Q: An arginine on a target loop sits among the binder's aromatic and charged side chains. The target is a bacterial PII-uridylyltransferase/glutamine-synthetase adenylyltransferase domain-containing protein, and the binder is a nanobody, both numbered sequentially.

Target: MPENLAEEIYRLRQRMEKELGKENDQHRNIKTGRGGMVDVEFIAQYLQLKHGKGRPDLQCRNTLDALAVLQSESLISEKDYETLSTGYKFLRRLENKLRLVHDQSVNELTADSAYLKKLARHLGYKESSGHPEQLFQQEYAARTQAIREAFNRILSCSENA

Starting nanobody: EVQLQESGGGLVQAGGSLRLSCAASGRTLYILSMGWFRQAPGKEREFVAEIRWLGGGTYYADSVKGRFTISRDNAKNTVYLQMNSLKPEDTAVYYCAAKLFGDSDDYYWGQGTQVTVSS

In silico complex, binder last:
């Protein structure tokens, strides 16, 4: 088992977030940004490394499969499993929709209201409130925040944003 | 993006050994895993071995377990495949592959290196 594993992973994640995420009020990155898909992937990889010695069932290559085995072995809580698995699925669905809308790989969300309203409609957010883009933004913010909080807790590191 | 350069392929007699190398360049900070696939004439490309970059966890196809060993040198951003007890059915073009964090369903591919095992 590598020494200082959690600190090494945390340091690499922060560097990746700064170099590739580049988030601000106008732009979010669903993969490399705060609480994005990479946070979930780092958590799964970390737990597989920490607990994987002598446990061949943890040798899953797929992120969602790995989270499921980790939960079945009680290596993550039911709450963290729900947060990470449903959050990752949400971000993957969003990635697929962005790819279809832009006809290329696009990982960035812009703050343009008309764009977000169209995207939210395609994602199935109800217009009954008149603000499907706000419903989408609220869910995106809640899920990415919950993922990041789990990341910090599981690696036992303070957030240094 | 990541660029992958294989080396070490060649001709070897059955029972012999070869060591393949694959050096990664470009955005290597974001590598999740690296590995090897192979494609024999008339067959689909198949998984051979994979190593996780941050902890060295390894995965092997059943057909190569016990004979092949994957390893890495993070300082050189290089992955190695030590192939022992080679058989004629191991003859194939071997492709280096990398997955990046955030793109775990997509592979970046090398151009391949030929391995030929004569009986």
């Amino acid at each position: 088992m590598p020494e200082n594993l959690a600190e090494e992973i945390y340091r690499l994640r922060q560097r990746m977030e700064k170099e590739l995420g580049k988030e601000n009020d106008q732009h979010r990155n669903i993969k490399t940004g705060r609480g994005g898909m990479v946070d979930v992937e780092f958590i799964a990889q970390y737990l597989q490394l920490k607990h994987g010695k002598g446990r061949p069932d943890l040798q899953c290559r797929n992120t969602l499969d790995a989270l499921a085995v980790l939960q079945s072995e009680s290596l993550i809580s039911e709450k963290d499993y729900e947060t990470l698995s449903t959050g990752y699925k949400f971000l993957r669905r969003l990635e697929n929709k962005l790819r279809l809308v832009h006809d290329q790989s696009v990982n960035e969300l812009t703050a343009d209201s008309a764009y977000l309203k169209k995207l939210a409609r395609h994602l199935g957010y109800k217009e009954s409130s008149g603000h499907p883009e706000q419903l989408f933004q609220q869910e995106y913010a809640a899920r990415t925040q919950a993922i990041r909080e789990a990341f910090n807790r599981i690696l036992s590191c303070s957030e240094n944003a | 993006e990541v660029q992958l350069q294989e080396s070490g392929g060649g001709l070897v007699q059955a029972g012999g050994s070869l060591r393949l190398s694959c050096a990664a360049s470009g955005r290597t900070l974001y590598i999740l895993s690296m590995g090897w696939f192979r494609q024999a004439p008339g067959k689909e490309r198949e998984f051979v071995a994979e190593i996780r970059w941050l902890g060295g966890g390894t995965y092997y196809a059943d057909s190569v377990k016990g004979r092949f060993t994957i390893s890495r040198d993070n300082a050189k951003n290089t992955v190695y495949l030590q192939m022992n007890s080679l058989k004629p059915e191991d003859t194939a073009v071997y492709y280096c592959a990398a997955k990046l964090f955030g793109d775990s369903d997509d592979y970046y591919w090398g151009q391949g290196t030929q391995v030929t095992v004569s009986s």

How do they meet?

A: That arginine, R61, forms a salt bridge with binder E50, while binder F101 rests against the target's helices. All structures and outcomes here come from prediction, so real binding may differ.

Q: Each trial makes replacements in the working design, the best binder so far. How does G55W, written G55->W, rate within G55->W + F101->L + D103->Y?

A: The combination is negative for predicted affinity, with no reliable pose. Originally, G55 grazes target L49, F101 covers the helical patch, and D103 pairs with target K31. No single replacement can be blamed.

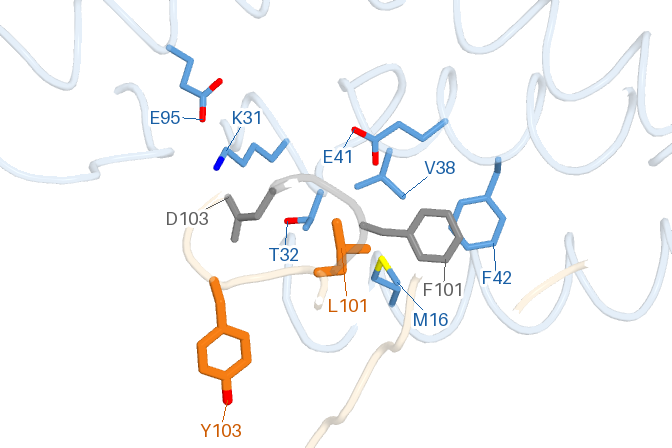
F101->L and D103->Y, overlaid on the earlier pose near target K31 and F42, with old side chains gray, new ones orange and target residues blue. Each close-up shows one of several predicted models, with close polar atoms joined by dashes; the discussion ignores those that don't recur across predictions.

Q: Does F101->M + Y107->E improve affinity?

A: No, predicted affinity is poorer, and the pose is uncertain. Removing these CDR3 rings may cost both the fit against target F42 and the hydrogen bond to target R61.

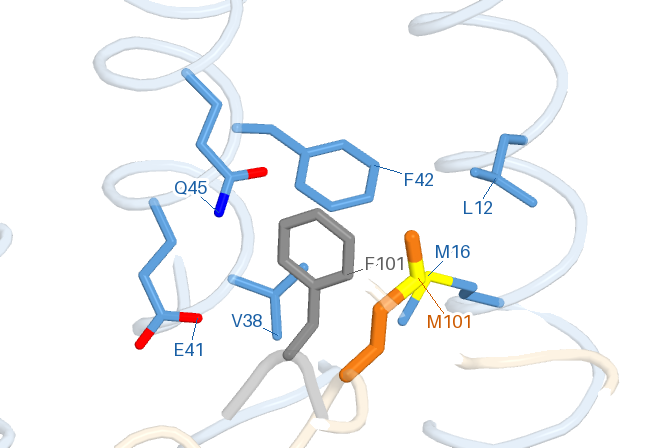
F101->M beside target M16, V38 and F42.

Q: Does Y30->R + R52->Y + D105->T compromise recognition?

A: Yes, predicted recognition suffers, and no dependable pose emerges. The original residues hydrogen-bond to target E19, grip the target's C60 and R61 backbone, and pair with target R92, respectively. Any of these could matter.

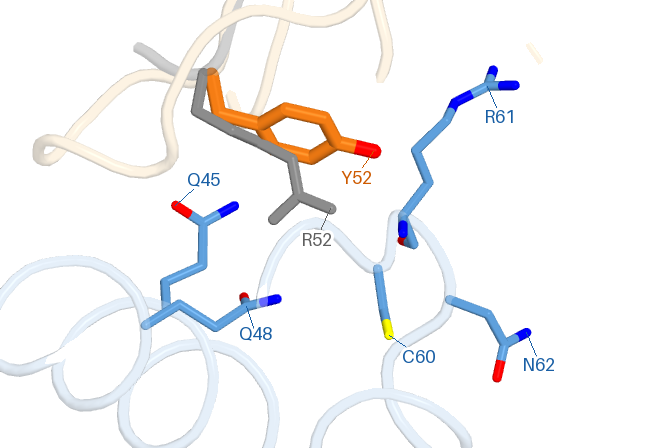
R52->Y, overlaid on the earlier pose near target Q45, C60 and R61.

Q: How does Y30->M rate for affinity?

A: Strongly positive, most likely, and it is kept. This CDR1 position gives up its hydrogen bond to target E19, retains M16 and L20, and reaches T32. Binder L29 also gains target M16. A slimmer nonpolar chain may fit this greasy surface better.

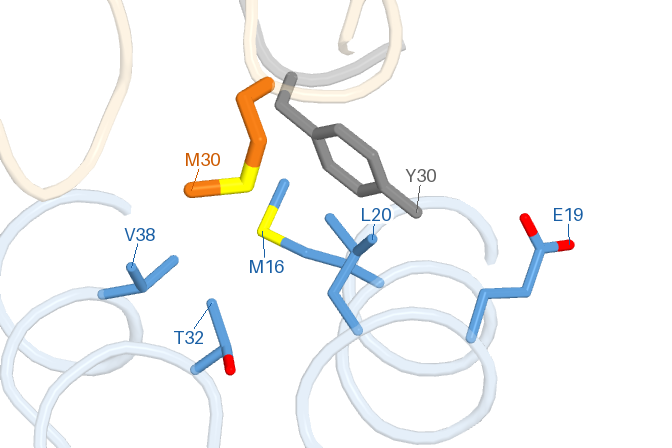
Y30->M among target M16, E19, L20 and T32.

Q: Does K99->R give better affinity?

A: Yes, predicted affinity improves, and it joins the working design. In CDR3, lysine merely brings a like charge near target R61. Arginine lies against that residue and hydrogen-bonds to its backbone, which may offset the repulsion.

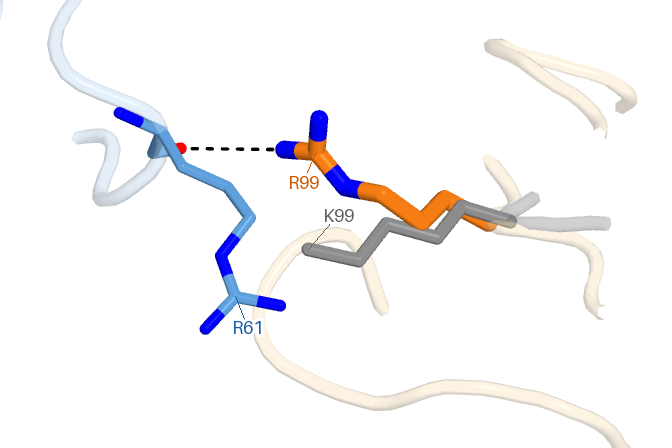
K99->R beside target R61.

Q: Does R27->F + L29->S + R52->K compromise recognition?

A: Yes, severely, in the prediction. Position 27 leaves target L20, serine gives up most of leucine's contact along the target's L12 to L20 stretch, and position 52 loses its hydrogen bond to target Q45. These losses may add up.

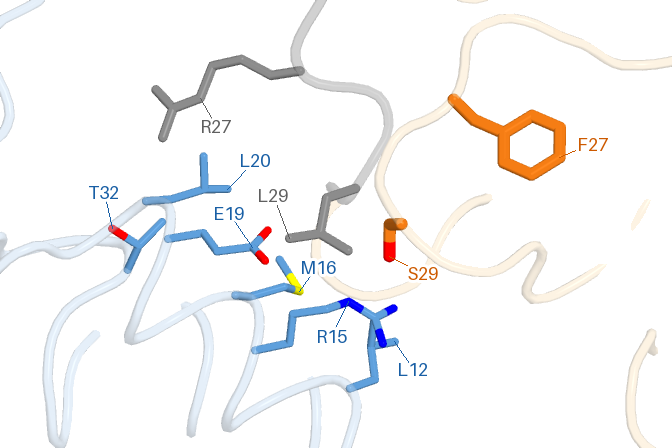
L29->S and R27->F near target L12, R15, M16 and L20.

Q: How would you rate F101->W?

A: Null for affinity, most likely, so it is not kept. Both rings cover target M16, V38, E41, F42 and Q45, suggesting room for either aromatic.

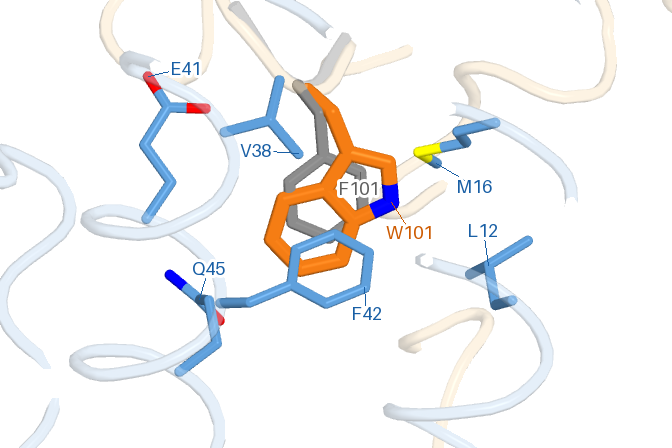
F101->W against target M16, V38, E41, F42 and Q45.

Q: Does L32->Q raise affinity?

A: No, predicted affinity is about equal, and leucine stays. Either CDR1 side chain rests on target Q45. Nearby, binder R52 shifts its hydrogen bond from target Q45 to Q48.

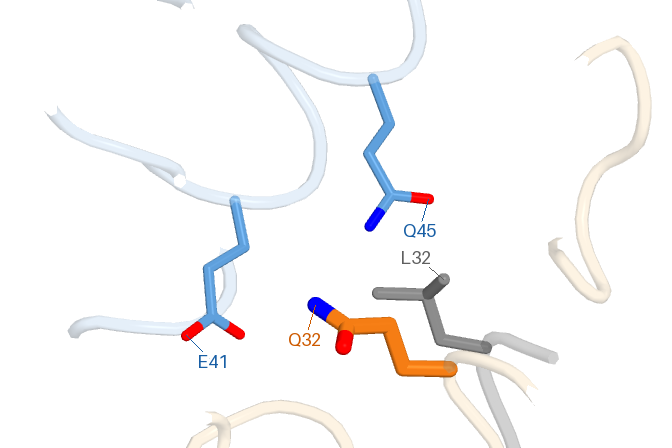
L32->Q near target E41 and Q45.

Q: Does L29->Y + F101->L + G102->Q compromise recognition?

A: Yes, predicted recognition falls sharply, with no trustworthy pose. L29 and F101 normally share target M16, while G102's backbone hydrogen-bonds to target K31 and E41. Changing all three may disrupt that fit.

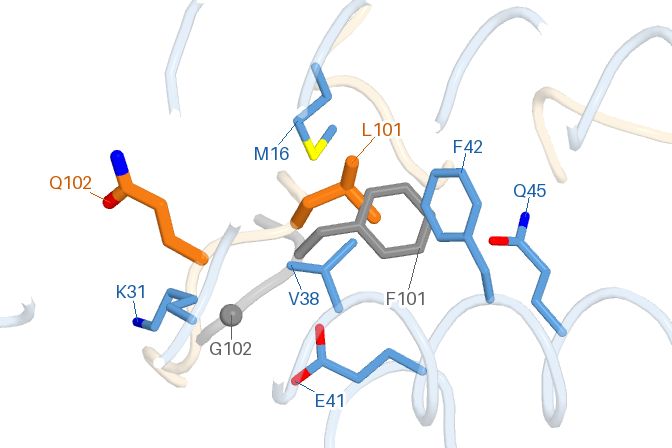
F101->L and G102->Q near target K31, E41 and F42.

Q: What is the rating for L32->M + G102->K?

A: Strongly negative for affinity, most likely, and the pose is unresolved. L32 ordinarily touches target Q45. Lysine at 102 could crowd the backbone bonds or repel target K31, though its effect is not isolated.

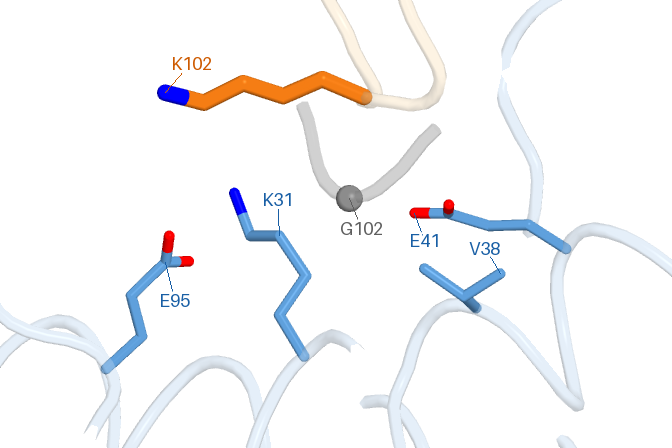
G102->K near target K31, E41 and E95.

Q: Does G57->V + F101->W improve affinity?

A: Yes, predicted affinity is better, and both are kept. Valine gives CDR2 a nonpolar contact with target L49 that glycine lacks, while tryptophan covers the same patch as phenylalanine. Since F101->W alone is neutral, valine probably supplies the gain, alone or in cooperation.

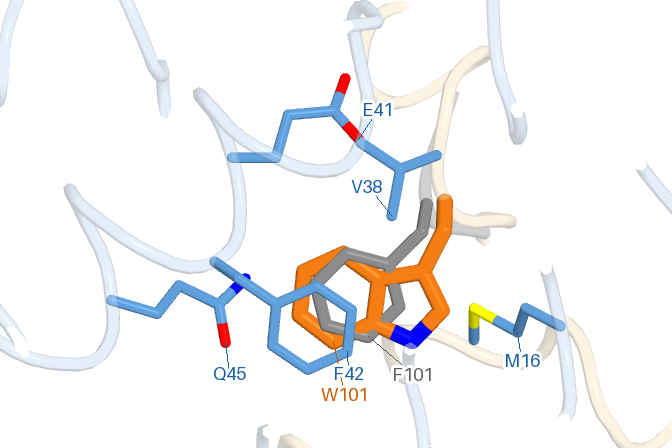
F101->W beside target M16, V38 and F42.

Q: Does E50->K + V57->Y + D103->Y compromise recognition?

A: Yes, predicted recognition weakens. Y57 adds target M1 and P2 to its L49 contact, and Y103 touches target K31 and hydrogen-bonds to target N107. However, the salt bridges from E50 to target R61 and D103 to target K31 disappear, perhaps outweighing those additions.

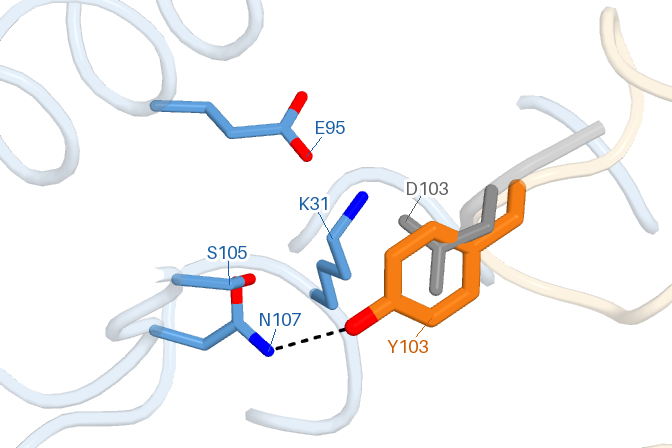
D103->Y near target K31, E95 and N107.

Q: How does D103->S rate?

A: Null for affinity, most likely, so aspartate stays. A hydrogen bond replaces the salt bridge to target K31, and binder G102 loses its bond to that lysine. Removing a negative charge near target E95 may compensate.

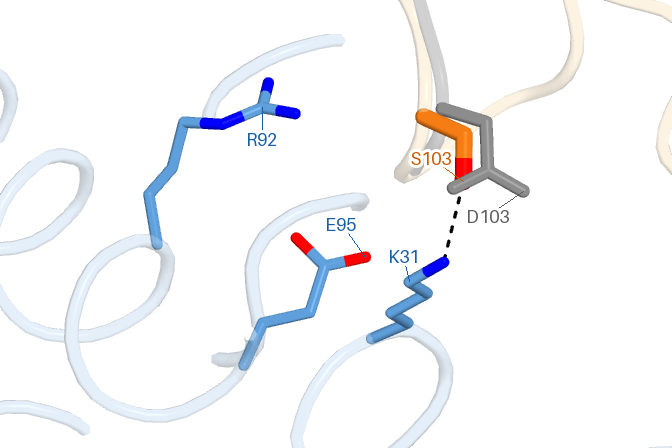
D103->S near target K31, R92 and E95.

Q: Does M30->I + L32->Q + W53->V give better affinity?

A: Yes, predicted affinity rises, and all three carry forward. Of methionine's target partners, isoleucine keeps only L20. Position 32 still skims target E41 and Q45, and position 53 has no lasting contact either way. Binder L29 gains target E19, but the contacts do not clearly explain the improvement.

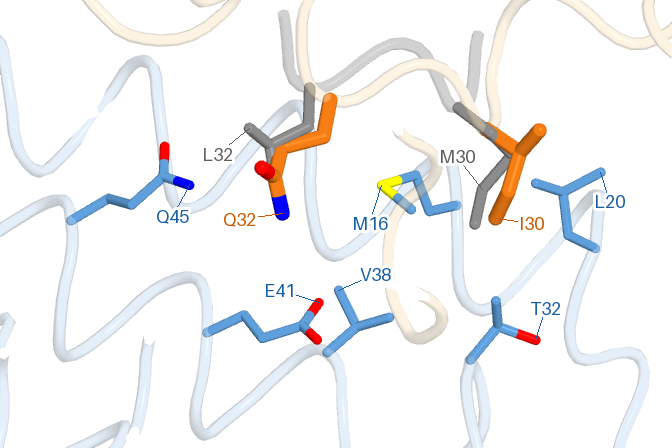
M30->I and L32->Q near target M16, L20, E41 and Q45.

Q: Does S104->G + Y107->V compromise recognition?

A: No, predicted recognition is essentially unaffected, and the working design stands. The hydrogen bonds to target Y88 and R61 vanish, as does binder D105's salt bridge to target R92. These links appear dispensable here.

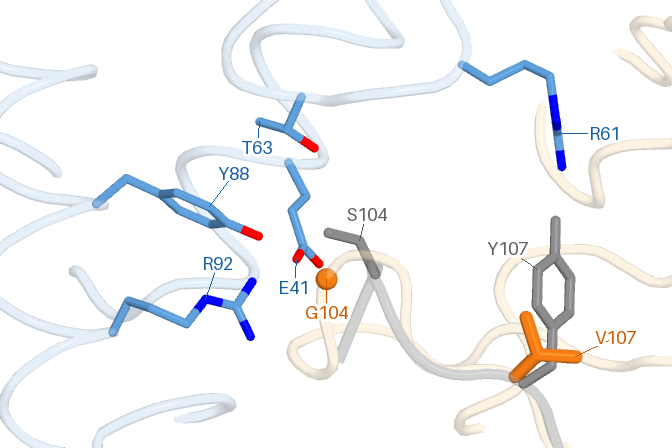
S104->G and Y107->V near target R61, Y88 and R92.

Q: How would you rate L29->N?

A: Null for affinity, most likely, so leucine remains. Leucine touches target R15, M16, E19 and L20, whereas asparagine keeps only L20. This position apparently tolerates a smaller footprint.

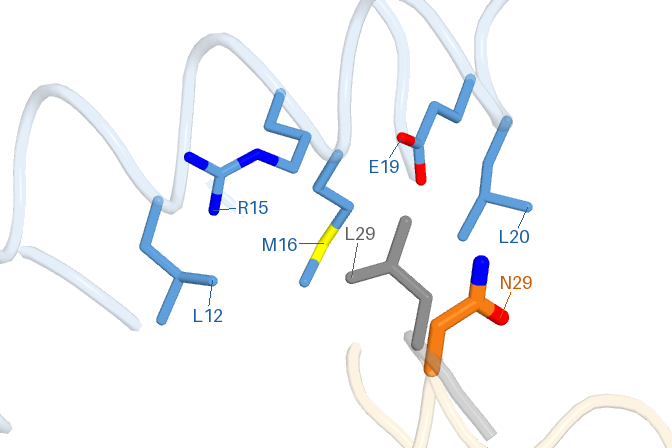
L29->N beside target R15, M16, E19 and L20.

Q: Does L29->R + G102->D + D105->N raise affinity?

A: No, predicted affinity is much poorer. R29 has no stable contact, and D102 touches target L20 instead of bonding to K31 and E41. N105 trades a salt bridge for hydrogen bonds to target R92 and E95. Binder W101 also loses target V38, suggesting a displaced CDR3.

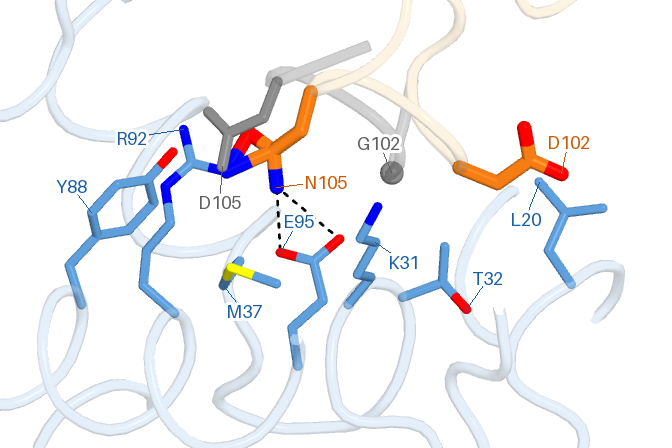
G102->D and D105->N near target L20, K31 and R92, with the old binder overlaid on the new pose.

Q: Does L29->T + W101->V compromise recognition?

A: Yes, predicted recognition drops greatly. Threonine only brushes leucine's partners, and valine keeps target M16 and V38 but loses E41, F42 and Q45. Given the tolerance of asparagine at 29, the missing ring is the likelier cause, though this is not isolated.

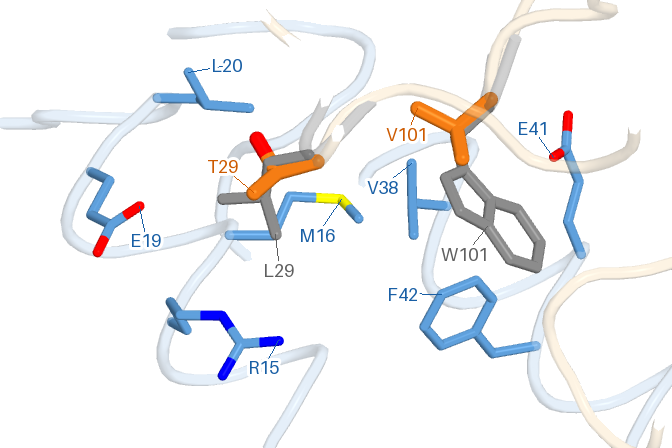
W101->V and L29->T near target M16, L20, V38 and F42.

Q: Which design is best overall?

A: The one carrying Y30->I + L32->Q + W53->V + G57->V + K99->R + F101->W. It has a confidently modelled interface and far better predicted affinity than the start.

Final nanobody: EVQLQESGGGLVQAGGSLRLSCAASGRTLIIQSMGWFRQAPGKEREFVAEIRVLGGVTYYADSVKGRFTISRDNAKNTVYLQMNSLKPEDTAVYYCAARLWGDSDDYYWGQGTQVTVSS

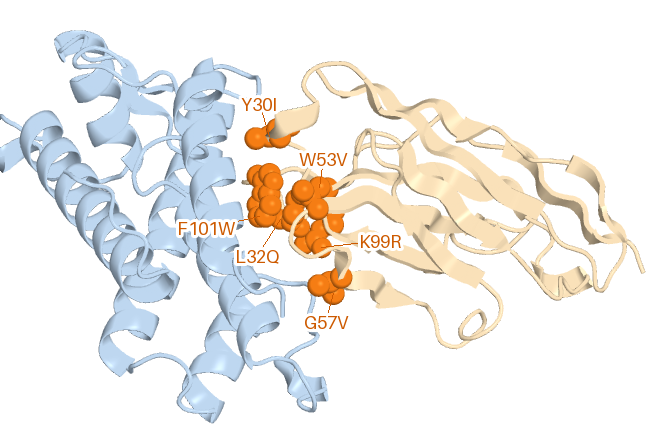
The final complex, with the target pale blue, the binder pale orange and changed side chains as orange spheres.

Q: What does this target want from a binder?

A: The predictions favor an aromatic ring at binder 101, over target M16, V38 and F42, followed by glycine, whose backbone bonds to target K31 and E41. They favor methionine or isoleucine at binder 30 against target L20, and probably valine at 57 against target L49. Around target R61, they favor arginine over lysine at binder 99, with E50 supplying an opposite charge and R52 bonding nearby to target Q48.

Binder positions 29, 32, 103, 104 and 107 tolerate some change. The predictions argue against removing the ring at 101, adding a side chain at 102, replacing R52 or reversing the charge at 50, although each warning rests on combined replacements.